A minibinder for an AraC/XylS-type helix-turn-helix domain

The surface our binder covers is mostly helical, with exposed hydrophobic side chains set among arginines and histidines. It belongs to an HTH araC/xylS-type domain-containing protein from Reticulibacter mediterranei.

Here is the target: MEVLRRPLEARAGWEHPTIKRAKEYLREHYAEEVPLQELADAVNMSPFHLARLFRQMVGLPPHAYQTQLRLASAKTLLAQGYSVGYVAHETGFFDQSHFTQQFRRHFLLTPGSYRKTASCS

And here is the starting binder, 94 residues long: SEIEEFKKLAEEDPEEAADFVADTVGGYGEGVPEEMVSMVAKNPELMEAFIEAMKGMYNYAEVEKMAEELKKAVEAGASDKELKKILEKFAAAQ

Modelled complex:
Amino acid sequence: MEVLRRPLEARAGWEHPTIKRAKEYLREHYAEEVPLQELADAVNMSPFHLARLFRQMVGLPPHAYQTQLRLASAKTLLAQGYSVGYVAHETGFFDQSHFTQQFRRHFLLTPGSYRKTASCS
Amino acid sequence: SEIEEFKKLAEEDPEEAADFVADTVGGYGEGVPEEMVSMVAKNPELMEAFIEAMKGMYNYAEVEKMAEELKKAVEAGASDKELKKILEKFAAAQ
Repeated sequence: MEVLRRPLEARAGWEHPTIKRAKEYLREHYAEEVPLQELADAVNMSPFHLARLFRQMVGLPPHAYQTQLRLASAKTLLAQGYSVGYVAHETGFFDQSHFTQQFRRHFLLTPGSYRKTASCS
Repeated sequence: SEIEEFKKLAEEDPEEAADFVADTVGGYGEGVPEEMVSMVAKNPELMEAFIEAMKGMYNYAEVEKMAEELKKAVEAGASDKELKKILEKFAAAQ
């Protein structure tokens, strides 16, 4: 996934204010459904331009970024010993099957396997 | 103008166009197969109709129903015009 180049305006330590706000919105609502129109309204930008700018500056579309936020929270909850079904629901995945698929795709092991090893003292 | 910009995008970078469609239907879109998103992203008129149909959907059963009808139509060799009619049917049900 390292084939895309970042735009010239992306400097170390600087982030476009609209993108910073969009990321904050997604973090605050990470377990909720956030359609592109809602995100665009929150940052006062048209949906098409926001989607393009977000992908350009972040390297991922908004929905994929939100999935990463959900999976990061899920990893923490699994390490605390919560059940896979509870974690899937709590982090906003529609069902456990989809959660397991996304978790394995991202971390290369199932949530159940992670929970077992990560919560073992 | 946004329609013209999207049309250019779909021609130049179909994957980015597909990402835009997936973003538009939302993080709720776990019931929408990625292959269906990619299919509609290649045709701006199909994408517009798809987004319009998705605006009124708020449960998995409706998304699954539309996805299944489109899948069956594609497997039967449906034209873009036929696919658009299916999407418009779901959009009109709002």

Every structure and binding outcome here is a computer prediction, not a measurement. Each mutant is made from the best binder so far, the parent, and compared with it.

We begin with phenylalanine in place of Ala22, lysine in place of Gly27 and valine in place of Glu30. Ala22 rests against target His63, while the two loop residues only graze the target. Predicted binding is far weaker, with no reliable pose. A ring may not fit at position 22, but any of the three could be responsible.

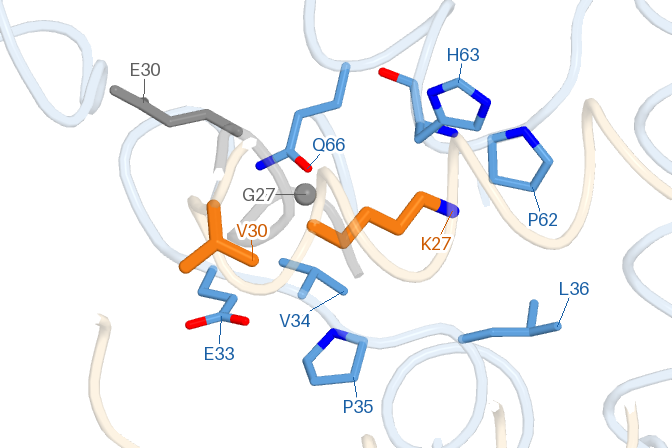
Valine in place of Glu30 and lysine in place of Gly27, on the parent's pose near target Glu33 and His63, with old side chains gray, new ones orange and target residues blue. The close-ups each come from a single predicted structure, whose polar contacts are dashed; the text goes by what most predictions agree on, which may be fewer bonds.

Next come phenylalanine in place of Glu5, tyrosine in place of Phe6 and phenylalanine in place of Tyr60. Glu5 and Phe6 touch target Phe48, and Tyr60 touches target Phe94. This mutant is predicted to bind much worse and cannot be placed with confidence. Either aromatic contact may have been disturbed.

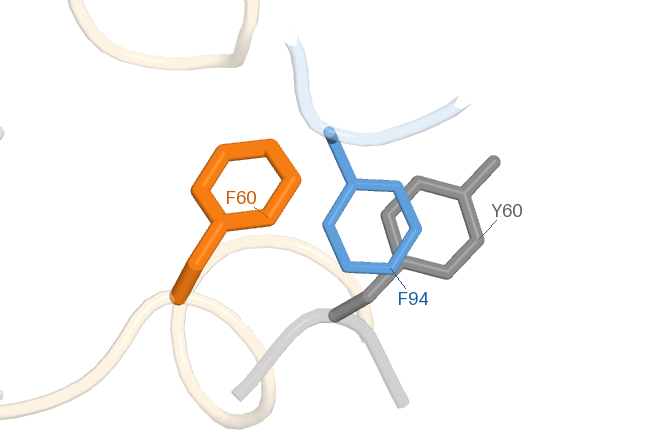
Phenylalanine in place of Tyr60, on the parent's pose beside target Phe94.

Now take serine in place of Gly26, a loop residue that brushes target Pro35. Predicted affinity is higher, and this becomes the parent. Serine lightly touches target Val34, Pro35 and His63, and may steady the loop by being less flexible than glycine.

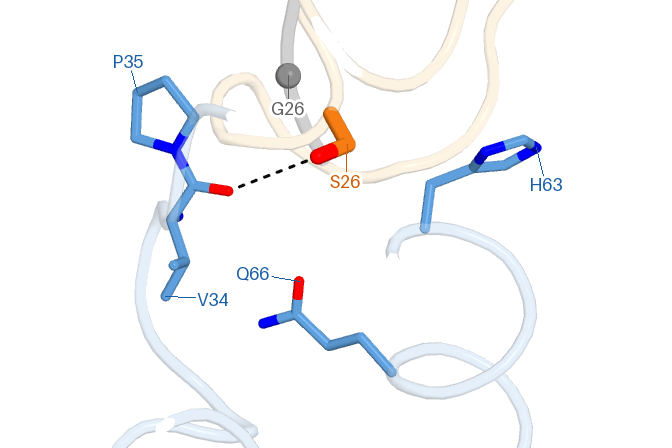
Serine in place of Gly26, near target Val34, Pro35 and His63.

What about valine in place of Tyr58, a loop residue with no lasting target contact? The mutant is predicted to bind far more weakly, and no dependable pose emerges. The contacts do not explain this.

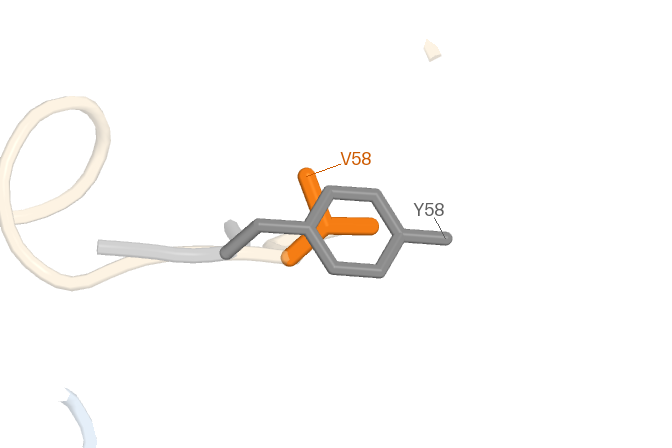
Valine in place of Tyr58, on the parent's pose.

In helix 2 we have leucine in place of Phe20, whose ring lies against target Leu36, Pro47, Phe48 and Ala51. Predicted affinity is much lower, and the pose is uncertain. Leucine, though hydrophobic, probably cannot cover this patch as the ring does.

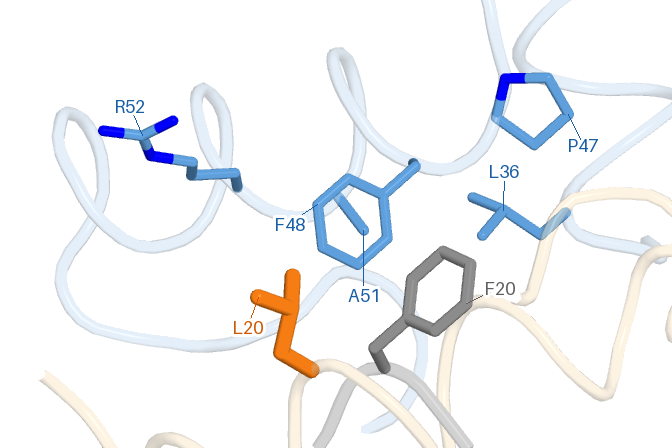
Leucine in place of Phe20, near target Leu36, Phe48 and Ala51.

Lysine in place of Glu34 reverses a helix 3 charge that has no steady partner on the target. It is expected to reduce affinity sharply, leaving no convincing pose. Added positive charge may suit this arginine-bearing surface poorly.

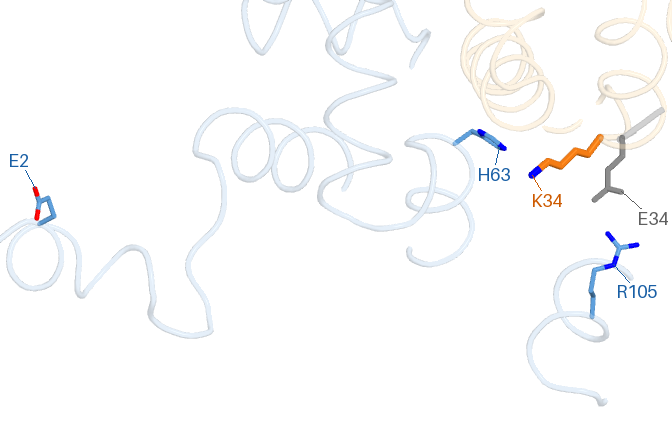
Lysine in place of Glu34, with target His63 and Arg105.

Aspartate in place of Gly29 and alanine in place of Gly31 alter two loop residues that make no regular target contact. Predicted binding is much weaker. Ala31 grazes target Gln37, binder Glu15 pairs with target Arg55, and binder Asn59 reaches target Phe94 and Asp95. Those gains do not explain the result; perhaps the loop needs glycine's flexibility.

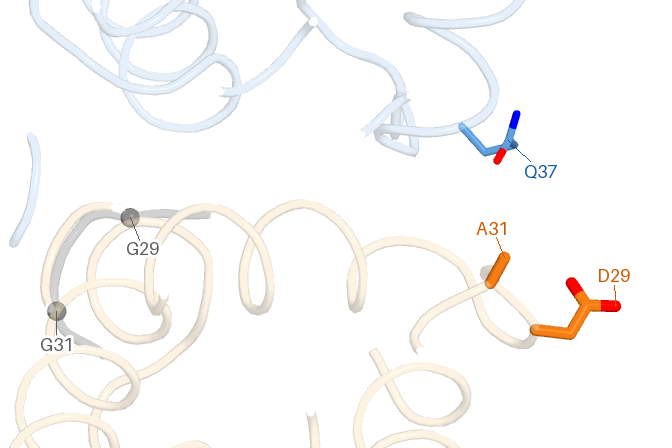
Aspartate in place of Gly29 and alanine in place of Gly31, near target Gln37.

Consider glutamine in place of Asp23 with aspartate in place of Gly56. Asp23 touches target Leu36 and hydrogen-bonds to target His63, while Gly56, in helix 4, has no steady contact. The pair is predicted to bind more tightly, and both are kept. Gln23 retains the packing without the hydrogen bonds, and binder Asp19 trades its salt bridge to target Arg55 for a hydrogen bond to His63. Asp56 forms a salt bridge with target Arg105, a plausible benefit, though neither mutation is tested alone.

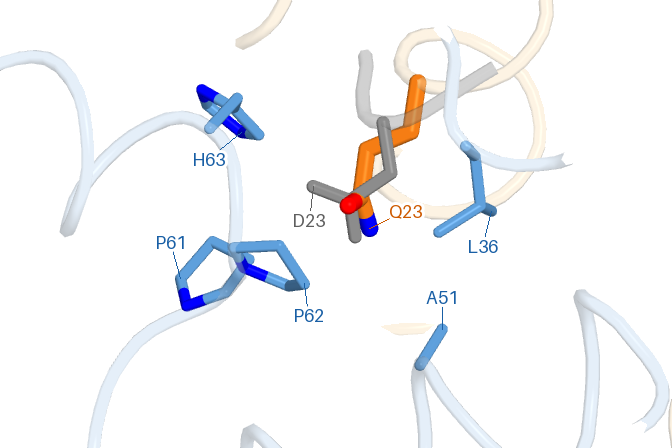
Glutamine in place of Asp23, near target Leu36 and His63.

The next mutant carries methionine in place of Val25, serine in place of Gly31 and phenylalanine in place of Tyr58. Val25 has no settled contact, Gly31 skims target Gln37 and Pro47, and Tyr58's backbone now hydrogen-bonds to target His98. It is predicted to bind worse. Phe58 keeps that bond and reaches target Phe94, while binder Ser26 leaves target Glu33. With other contacts gained too, no single cause stands out.

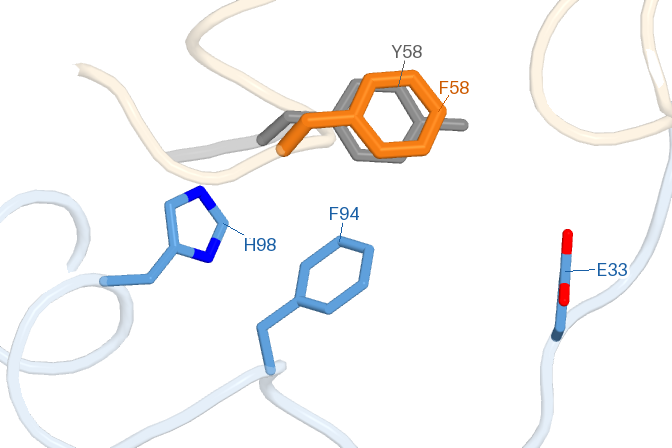
Phenylalanine in place of Tyr58, near target Phe94 and His98.

Then we have isoleucine in place of Leu9, aspartate in place of Glu30 and methionine in place of Lys55. Leu9 touches target Phe48 and Arg52, Glu30 touches target Gln37, and Lys55 makes backbone hydrogen bonds to target His98 and Gln102. Predicted affinity is far lower. Ile9 keeps its partners, but the shorter Asp30 loses Gln37, Met55 loses Gln102, and binder Glu16 loses a salt bridge to target Arg55. These losses may add up.

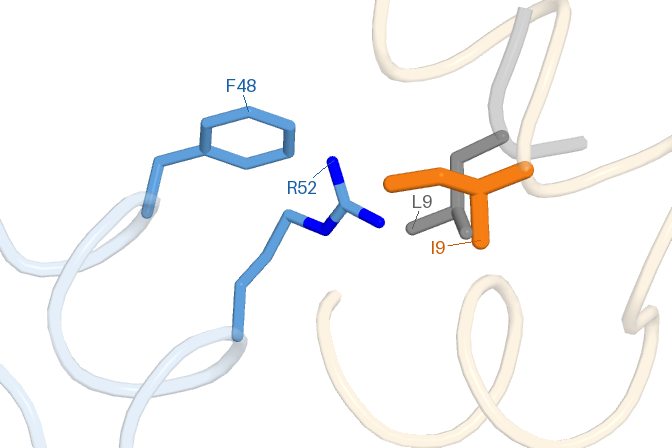
Isoleucine in place of Leu9, beside target Phe48 and Arg52.

Here is phenylalanine in place of Tyr58 alone, at the backbone contact with target His98. Predicted binding is weaker. That bond survives, but the binder loses contacts with target Glu33, Gln37 and Arg55, so removing the hydroxyl may shift how this parent sits.

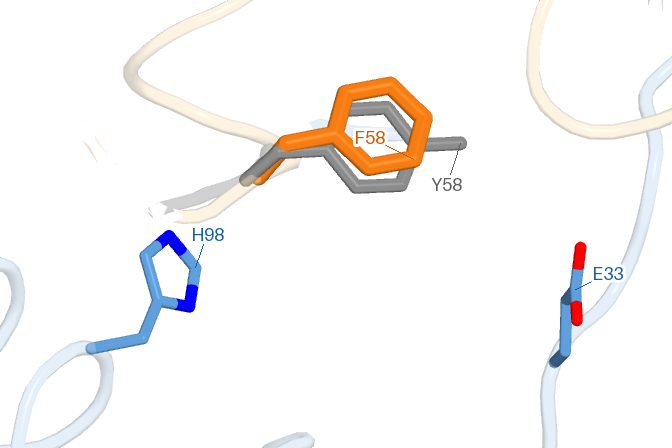
Phenylalanine in place of Tyr58, near target Glu33 and His98.

Leucine in place of Phe20 returns on the current parent, where the ring still covers target Leu36, Pro47, Phe48 and Ala51. Again the mutant is predicted to bind far worse. Leucine reaches only Phe48, supporting the idea that this patch needs the larger side chain.

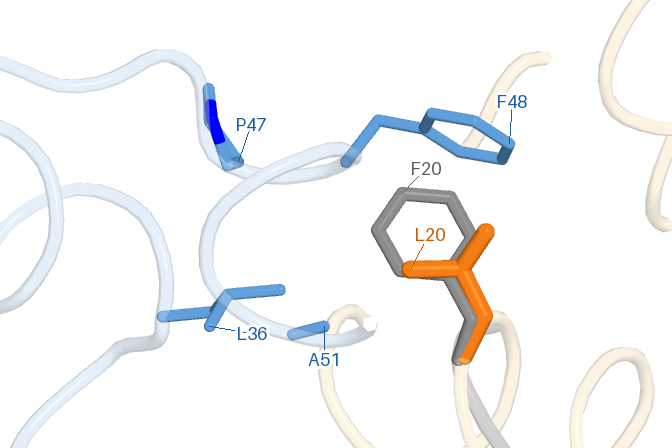
Leucine in place of Phe20, with target Leu36, Pro47, Phe48 and Ala51.

Serine in place of Asn59 shortens a loop residue that leans on target Phe94. Predicted affinity is about the same, and the parent stays. Serine merely brushes target His98, suggesting that asparagine's packing adds little.

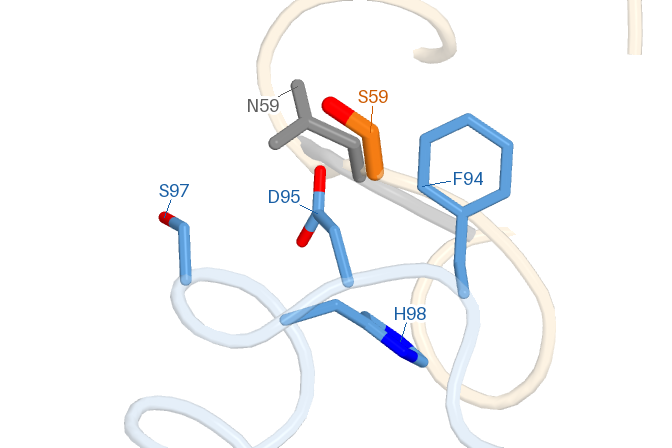
Serine in place of Asn59, near target Phe94 and His98.

Now combine glycine in place of Ala18, phenylalanine in place of Tyr58 and asparagine in place of Lys84. Only Tyr58 has a steady contact, its backbone bond to target His98. The combination is expected to enhance affinity, and all three carry forward. That bond persists, binder Glu52 gains a salt bridge to target Arg105, and binder Asp56 hydrogen-bonds to target Thr67. Since Phe58 alone was unfavorable, the gain probably involves one or both companions acting indirectly, as neither engages the target.

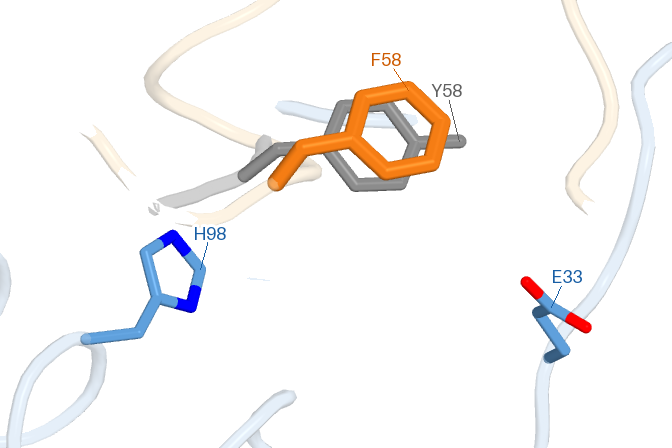
Phenylalanine in place of Tyr58, with target Glu33 and His98.

Phenylalanine in place of Met36 changes a helix 3 residue with no persistent target contact. This mutant is predicted to bind more weakly. The ring makes no steady contact either, so the interface offers no explanation.

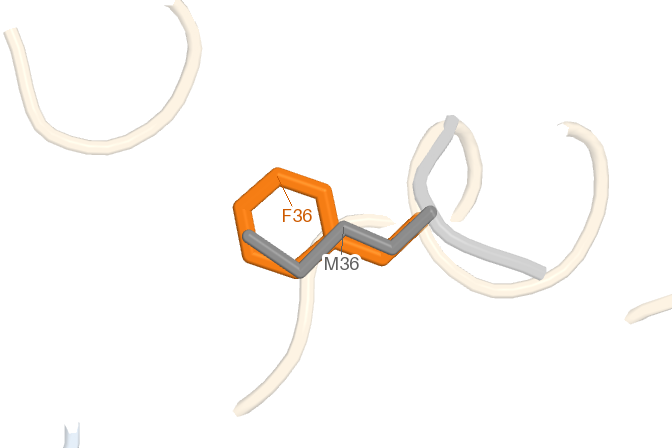
Phenylalanine in place of Met36 in the binder.

Take glutamine in place of Glu2, proline in place of Glu16 and phenylalanine in place of Glu52. Glu2 hydrogen-bonds to target Ser46, while Glu16 and Glu52 pair with target Arg52 and Arg105, respectively. Predicted binding is far weaker, without a trustworthy pose. Losing three acids probably costs salt bridges, and proline may also distort helix 2.

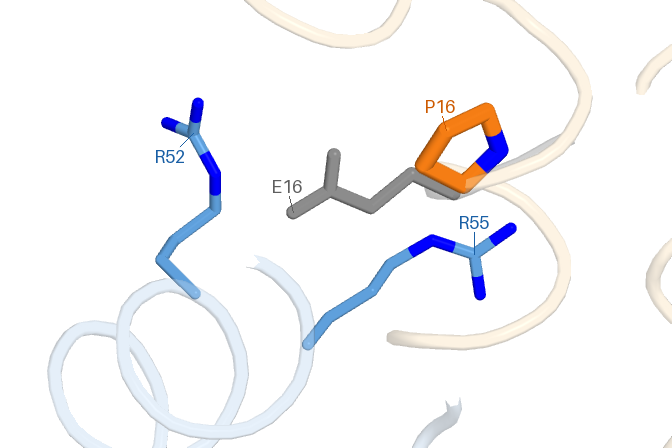
Proline in place of Glu16, on the parent's pose near target Arg52 and Arg55.

Another mutant has lysine in place of Glu2, tyrosine in place of Phe6 and isoleucine in place of Glu16. Glu2 and Phe6 touch target Phe48, and Glu16 lies against target Arg52 and Arg55. It is predicted to bind much more weakly. All three positions still pack there, but the hydrogen bond to target Ser46 and the salt bridge to Arg52 disappear. Packing alone may not replace those polar contacts.

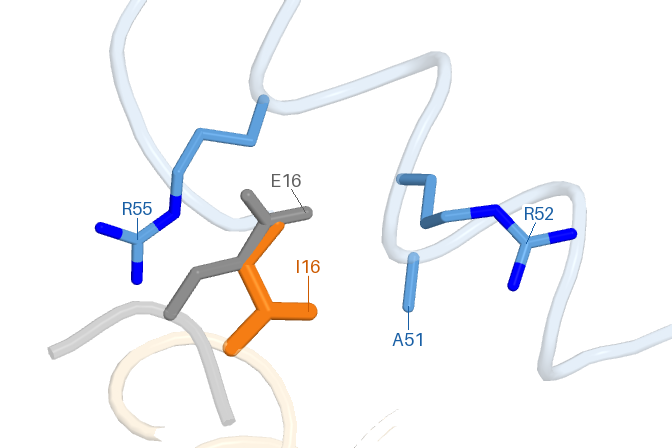
Isoleucine in place of Glu16, near target Ala51, Arg52 and Arg55.

We turn to lysine in place of Tyr28 and alanine in place of Leu46. Tyr28 grazes target Glu33, and Leu46 has no lasting contact. Predicted binding is essentially unchanged, so the parent stays. Neither new residue engages the target, and the hydrogen bond lost between binder Asn59 and target Asp95 seems to matter little.

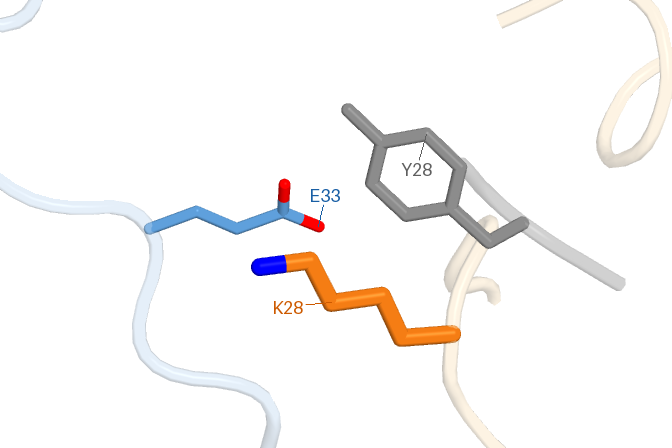
Lysine in place of Tyr28, near target Glu33.

The best design therefore carries Gly18, Gln23, Ser26, Asp56, Phe58 and Asn84. It is predicted to bind far better than the start, with a confidently modelled interface.

Its sequence is: SEIEEFKKLAEEDPEEAGDFVAQTVSGYGEGVPEEMVSMVAKNPELMEAFIEAMKDMFNYAEVEKMAEELKKAVEAGASDKELNKILEKFAAAQ

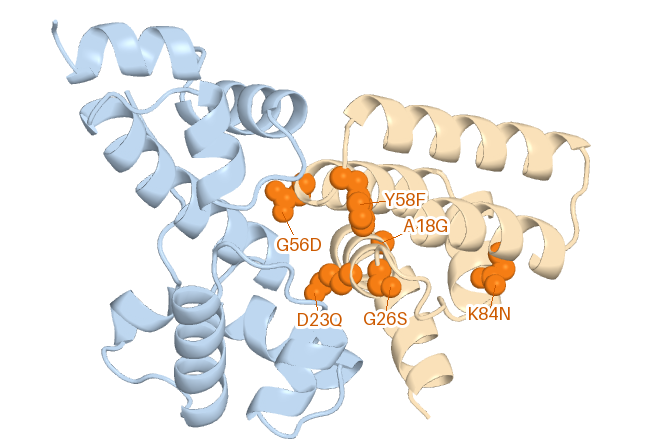
The final complex, with the target pale blue, the binder pale orange and side chains that differ from the start as orange spheres.

So what does this target want? The predictions favor a large aromatic side chain at binder position 20, covering target Leu36, Phe48 and Ala51, with binder Phe6 and Leu9 also against Phe48. They favor designs with acids around that core: Glu16 and Glu52 for target Arg52 and Arg105, Glu2 for target Ser46, and Asp19 and Asp56 for target His63, though none of these is tested in isolation. Serine is preferred to glycine at binder position 26, and positions 55, 56 and 58 hold target His98 through backbone hydrogen bonds.

The predictions argue against leucine at binder position 20, valine at 58, lysine at 34 and phenylalanine at 36. They also disfavor combinations that strip away interface acids or replace both Gly29 and Gly31, a reminder that binder residues with little target contact can still matter.